A binder for this site on a STAS domain-containing protein from Amycolatopsis faced a mixed chemical problem: covering exposed hydrophobic side chains while accommodating the charged groups beside them. All structures and binding effects described here were computed, not measured.

Target sequence: MLPGQRVPGEKPDLAVSTCRRKDGVLILTAVGEIDAATVGRFRTELSGACVKGRHVILDLSGVGFLSCAGLQALEEANAASPRFSVIVKTALVSRILDVSGVGADLDVRWDVEDVML

Starting minibinder, 83 residues: PSEAEKLAERIKKKYGLTEEEREELIKILEAIKNKEPKEKILDRISDLLRYIEKYHKDISEAELEALEDELFEIARKAFEARQ

The predicted pose of the binder on its target:
């Protein structure tokens, strides 16, 4: 296997779950990798959560890699929801957000508890 | 050798990269020099780092983070220079 290649038939590695916080905030938690193989599911889940201006927290603390298509999904969610926050704990995702410039327009936080209604 | 080849060789020696990883790094550095789209460059850097994390068992977590810092800093400076 060469760097930068994905073997055909390799199983996608992304899990997305949701829960509702007592104050009505919807928390989406993603675990794994957001890449070409998984970004379609990620975008679908995220757009479904961000309907009608709902307050959404996207928890990416368990995400190890985030493609540029994933960054576009974050920008779309941020435009669709009046209150959209992203939880980031890994250095790689933080660097991607910084270098892409996408992070400058996002409400990036360390903990879900840092996001108040 | 090109500037990209010289830099890739220095990074390879610093972090113990394989020849295949060095060759991919050269392509990334050339893409940066040739002003290819930012999103393409960032995806290639991320793919290389994911490959190294997954398959390159000789690199420590601290060394991988230092490599991440170095590659993204190179890209960041190049992107700022384009503006």
């Amino acid at each position: 296997m060469l760097p930068g290649q994905r073997v055909p038939g390799e199983k996608p590695d992304l899990a997305v779950s949701t829960c509702r916080r007592k104050d009505g905030v919807l928390i989406l938690t993603a675990v794994g990798e957001i890449d070409a193989a998984t970004v379609g599911r990620f975008r679908t889940e995220l757009s479904g959560a961000c309907v009608k201006g709902r307050h959404v927290i996207l928890d990416l603390s368990g995400v190890g890699f985030l493609s540029c298509a994933g960054l576009q999904a974050l920008e779309e969610a941020n435009a669709a929801s009046p209150r959209f926050s992203v939880i980031v704990k890994t250095a790689l995702v933080s660097r991607i957000l910084d270098v892409s410039g996408v992070g400058a327009d996002l409400d990036v936080r360390w903990d879900v508890e840092d996001v108040m209604l | 050798p090109s500037e990209a080849e010289k830099l890739a060789e220095r990074i390879k020696k610093k972090y113990g990269l394989t020849e295949e990883e060095r060759e991919e790094l050269i392509k990334i550095l050339e893409a940066i020099k040739n002003k290819e789209p930012k999103e393409k460059i960032l995806d290639r850097i991320s793919d290389l780092l994911r490959y190294i994390e997954k398959y390159h068992k000789d690199i420590s977590e601290a060394e991988l983070e230092a490599l991440e810092d170095e590659l993204f800093e190179i890209a960041r400076k190049a992107f700022e220079a384009r503006q």

The binder's third helix lay against target Phe65 and Cys68, while its fourth covered a helical patch formed by target Leu92, Arg95, Ile96 and Val99. Each candidate added one substitution to the baseline, the best design so far.

Relative to the baseline, R50T was predicted to bind worse. Binder Arg50, in the third helix, had rested on target Phe65 and formed salt bridges with Glu33 and Asp35, despite the target's like-charged Arg6 nearby. Threonine yielded no reliable pose, plausibly because it lacked both reach and charge.

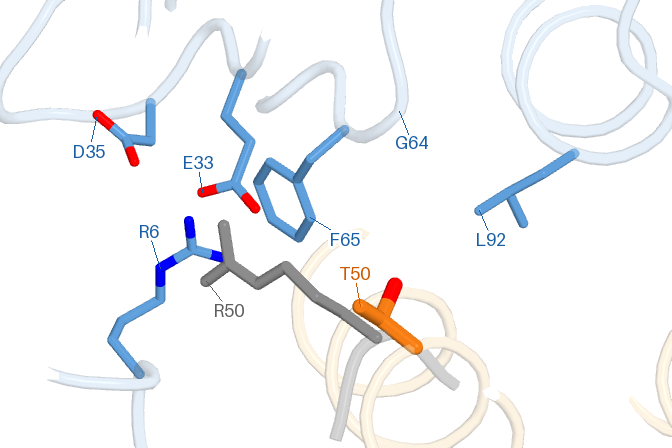
R50T near target Glu33, Asp35 and Phe65, with the old side chain gray, the new one orange and target residues blue. In every panel, a dashed line is a polar contact in that particular model; the text follows the consensus of the predictions, so the two can differ.

The binder with S46G was predicted to outbind the baseline, and replaced it. Serine at this third-helix position had grazed target Phe65 and Ile96, whereas glycine grazed only Phe65. Elsewhere, some packing against target Leu2 and Pro3 disappeared. The contacts offered no clear explanation, though removing a hydroxyl beside hydrophobic residues may have helped.

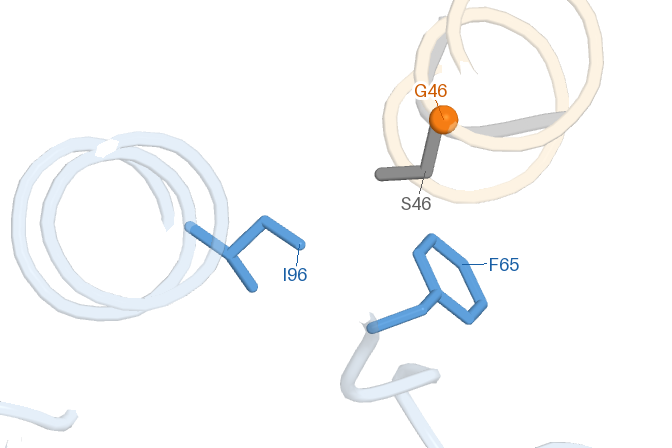
S46G beside target Phe65 and Ile96.

Next came F72Y, a weaker binder by prediction. Binder Phe72, in the fourth helix, had nestled against target Leu92, Arg95, Ile96 and Val99. Tyrosine kept all but Val99, suggesting that its hydroxyl shifted the ring on this largely nonpolar patch.

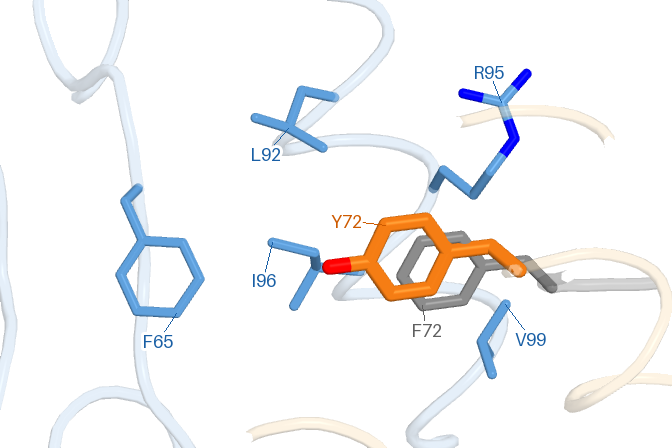
F72Y with target Leu92, Arg95, Ile96 and Val99.

Per the model, F72V probably lowered affinity sharply. The ring's packing along the target helix gave way to a complex that could not be placed reliably. Valine, though hydrophobic, was likely too short, and its branched side chain also suits helices poorly.

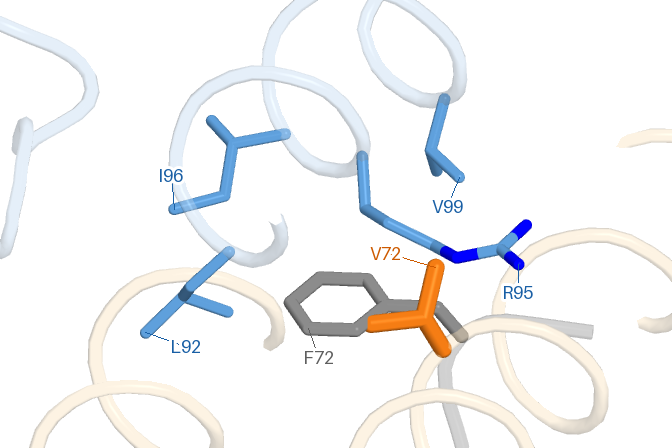
F72V facing target Leu92, Arg95, Ile96 and Val99.

Compared with the baseline, D43L was expected to bind far worse. Binder Asp43, in the third helix, had touched target Ser67 and Cys68 and hydrogen-bonded to the Cys68 backbone. Leucine's side chain cannot accept that bond, which may explain why no dependable pose emerged.

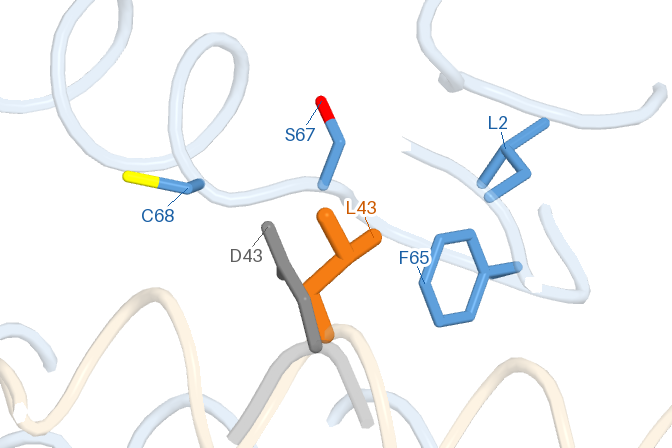
D43L near target Phe65, Ser67 and Cys68.

The candidate with D43Y underperformed the baseline by a wide computed margin. Its placement was also uncertain. Although tyrosine can form hydrogen bonds, its hydroxyl probably sat too far out to replace aspartate at the backbone of target Cys68.

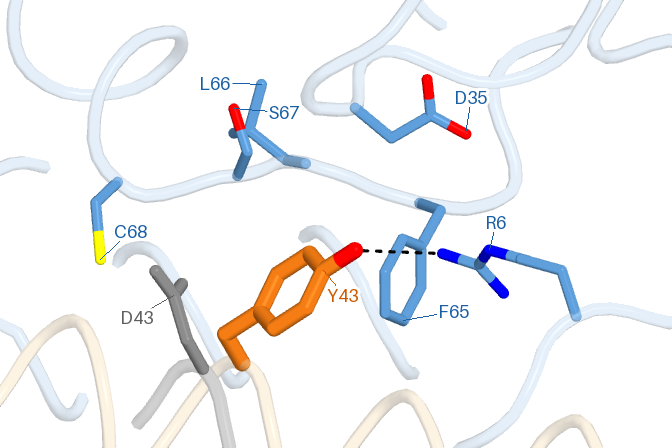
D43Y near target Phe65, Leu66, Ser67 and Cys68.

Y55H registered as a neutral change in the prediction, and the baseline stood. Binder Tyr55 had only brushed target Glu10, and histidine made no lasting contact, so little seemed to depend on this peripheral position.

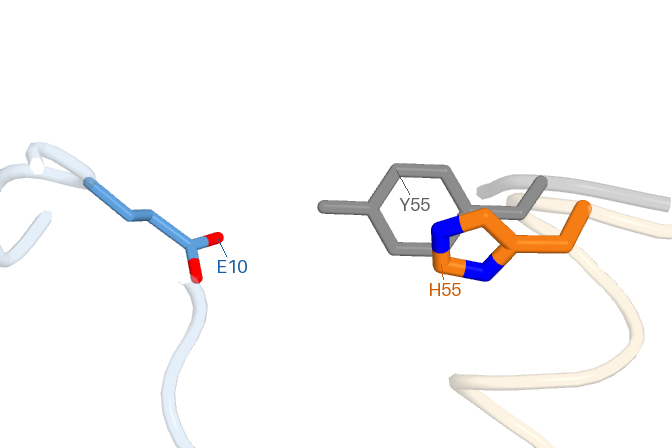
Y55H beside target Glu10.

According to the model, E39W probably reduced affinity. At this third-helix position, both glutamate and tryptophan leaned on target Cys68, while binder Leu48 regained contact with target Pro3. The large ring found no new partner, but the contacts left the decline unexplained.

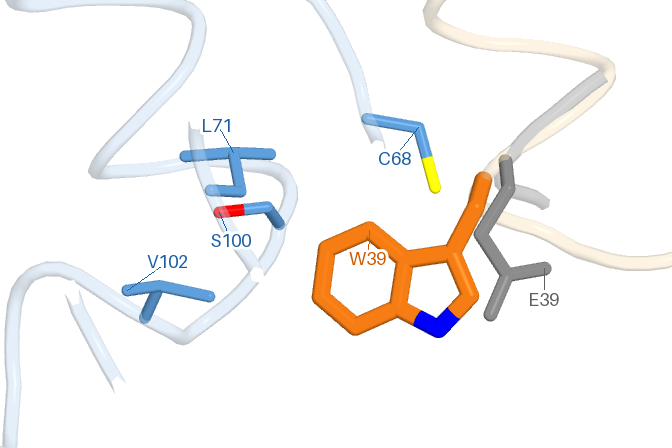
E39W with target Cys68, Leu71, Ser100 and Val102.

Against the baseline, F72A was predicted to bind far more weakly. A methyl group replaced the ring that had spanned the target patch from Leu92 to Val99, and no trustworthy pose remained. As with valine, the likely cause was lost hydrophobic coverage.

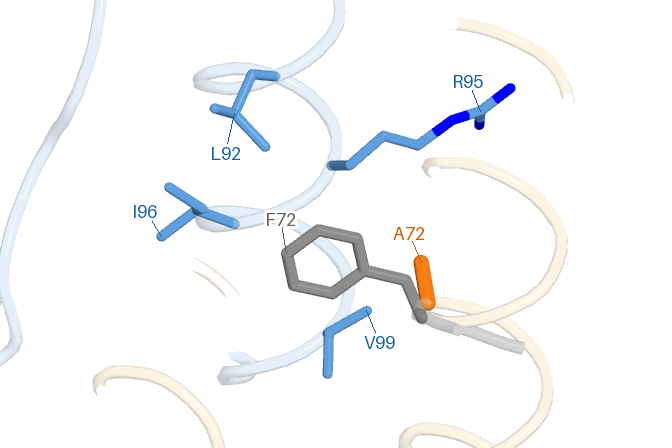
F72A facing target Leu92, Arg95, Ile96 and Val99.

The binder with R76V fell short of the baseline in modelled affinity. Both side chains met target Val99 from the fourth helix. Contacts appeared at the target's N-terminus, including a hydrogen bond from binder Tyr51 to the Met1 backbone, but binder Phe72 lost target Ile96. Perhaps the shorter side chain unsettled neighbouring packing.

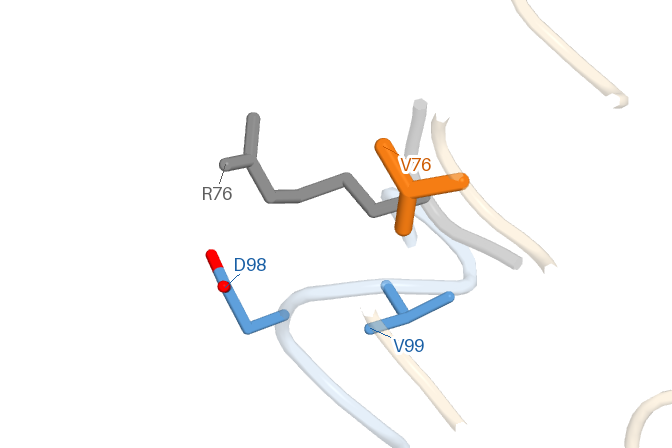
R76V beside target Asp98 and Val99.

For E68M, the prediction was a better binder, and it became the baseline. Binder Glu68, in the fourth helix, had contacted only target Leu92, whereas methionine also reached Ala91 and Arg95. A flexible nonpolar chain probably suited this surface, including the hydrocarbon stem of the arginine.

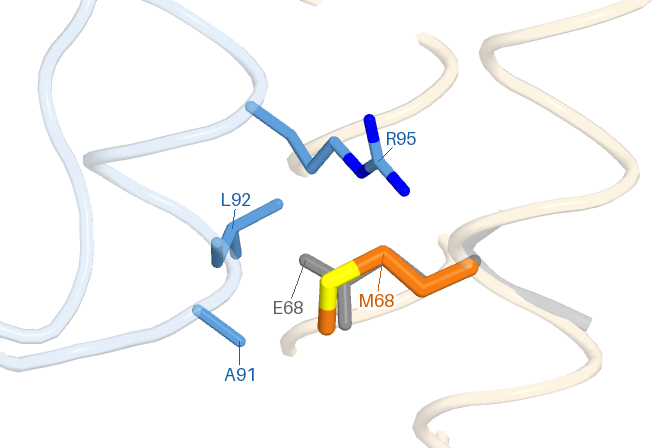
E68M with target Ala91, Leu92 and Arg95.

Per the model, G46D probably cut affinity severely. Glycine had skimmed target Phe65 and Leu92, and aspartate pressed against both. Binder Lys54 gained target Val7, but binder Asp43 lost target Ser67, and binder Arg50 lost its salt bridge to target Asp35. Wedging a charge between hydrophobic residues likely cost more than the added contact repaid.

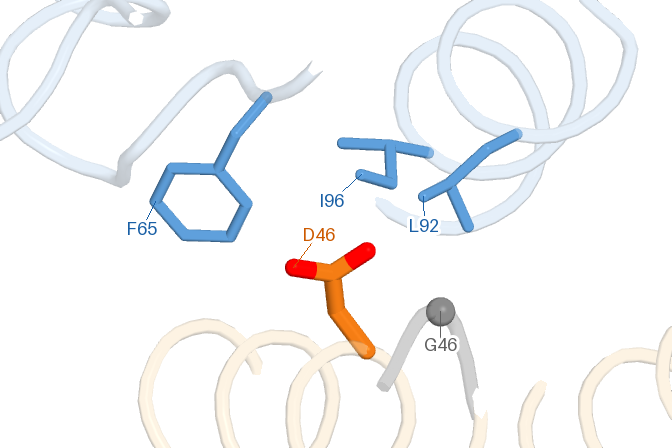
G46D near target Phe65, Leu92 and Ile96.

Relative to the baseline, L42F was computed to bind far worse. From the third helix, binder Leu42 had touched target Cys68, Val99 and Ser100, but phenylalanine kept only Val99. Binder Leu49 gained target Leu92, while binder Phe72 lost it and binder Phe79 lost target Val99. The rigid ring apparently did not fit leucine's space.

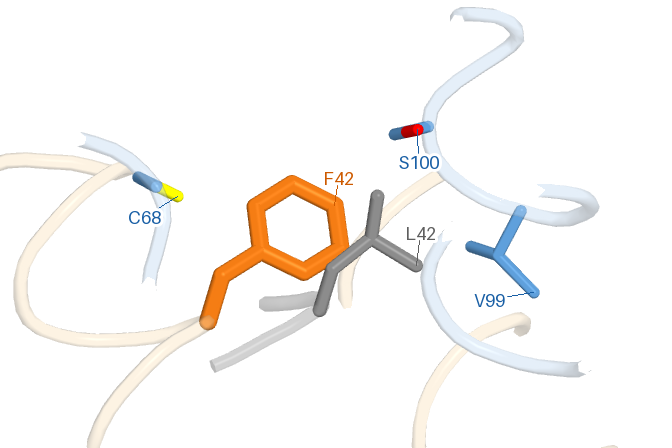
L42F with target Cys68, Val99 and Ser100.

The candidate with F72M was predicted to underperform the baseline. Methionine retained target Arg95, Ile96 and Val99 but gave up Leu92. The penalty was milder than for valine or alanine, consistent with a long hydrophobic chain partly standing in for the ring.

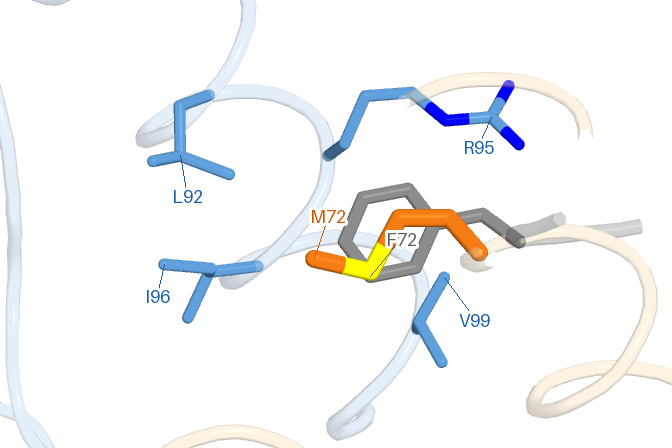
F72M beside target Leu92, Arg95, Ile96 and Val99.

L49M came out as a neutral change in computed binding and was not kept. Binder Leu49, in the third helix, had lightly touched target Leu92. Methionine made fuller contact there, to no evident benefit.

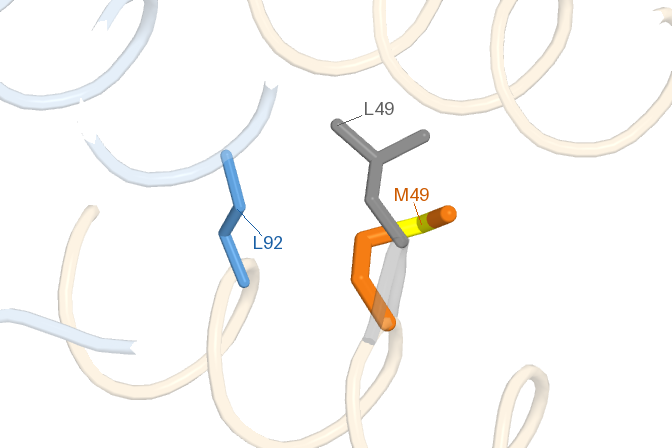
L49M beside target Leu92.

In the model, D47Q probably boosted affinity, and it was carried forward. Binder Asp47, in the third helix, had scarcely reached target Phe65, whereas glutamine lay against it. Binder Leu49 gained target Leu92, and binder Arg50 gained target Gly64 while losing its Asp35 salt bridge. Binder Phe72 and Arg76 released target Ile96 and Val99, respectively. A longer, uncharged side chain beside the aromatic ring may have outweighed those losses.

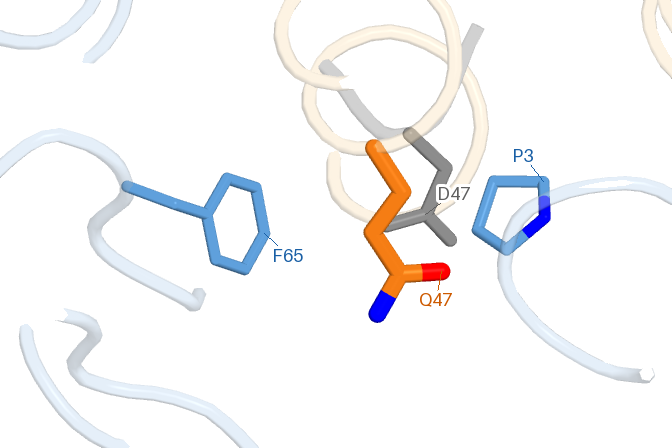
D47Q with target Pro3 and Phe65.

The best design overall was S46G/D47Q/E68M, with a confidently modelled interface and far better predicted binding than the start.

Final sequence: PSEAEKLAERIKKKYGLTEEEREELIKILEAIKNKEPKEKILDRIGQLLRYIEKYHKDISEAELEALMDELFEIARKAFEARQ

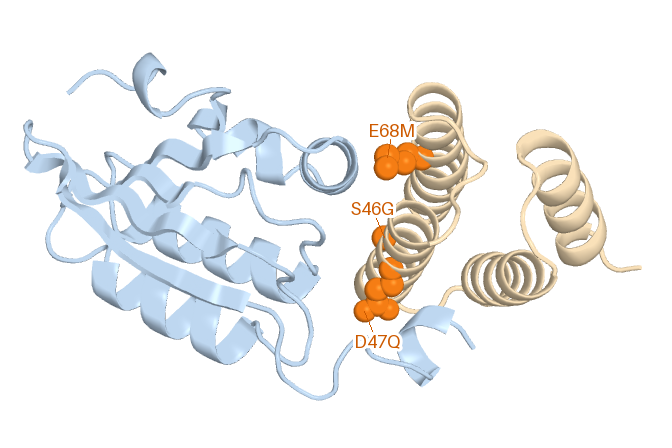
The final complex, with the target pale blue, the binder pale orange and the side chains that differ from the start as orange spheres.

The predictions favored an interface carried by the binder's third and fourth helices. In the third, they preferred leucine at 42 against target Cys68, Val99 and Ser100, a short hydrogen-bond acceptor at 43 for the Cys68 backbone, and a long, positive arginine at 50 for target Glu33. Beside target Phe65, they favored tiny glycine at binder position 46 and neutral glutamine at 47. In the fourth helix, binder Met68 and Phe72 supplied hydrophobic cover for the target surface from Ala91 to Val99.

Binder positions 49 and 55 tolerated the substitutions tried. The predictions argued against a negative charge at 46, a bulky ring at 39 or 42, leucine or tyrosine at 43, shortened side chains at 50 or 76, and shrinking or hydroxylating the ring at 72. Added contact alone did not ensure a predicted gain, which seemed to depend on matching each side chain's size and polarity to the surface it faced.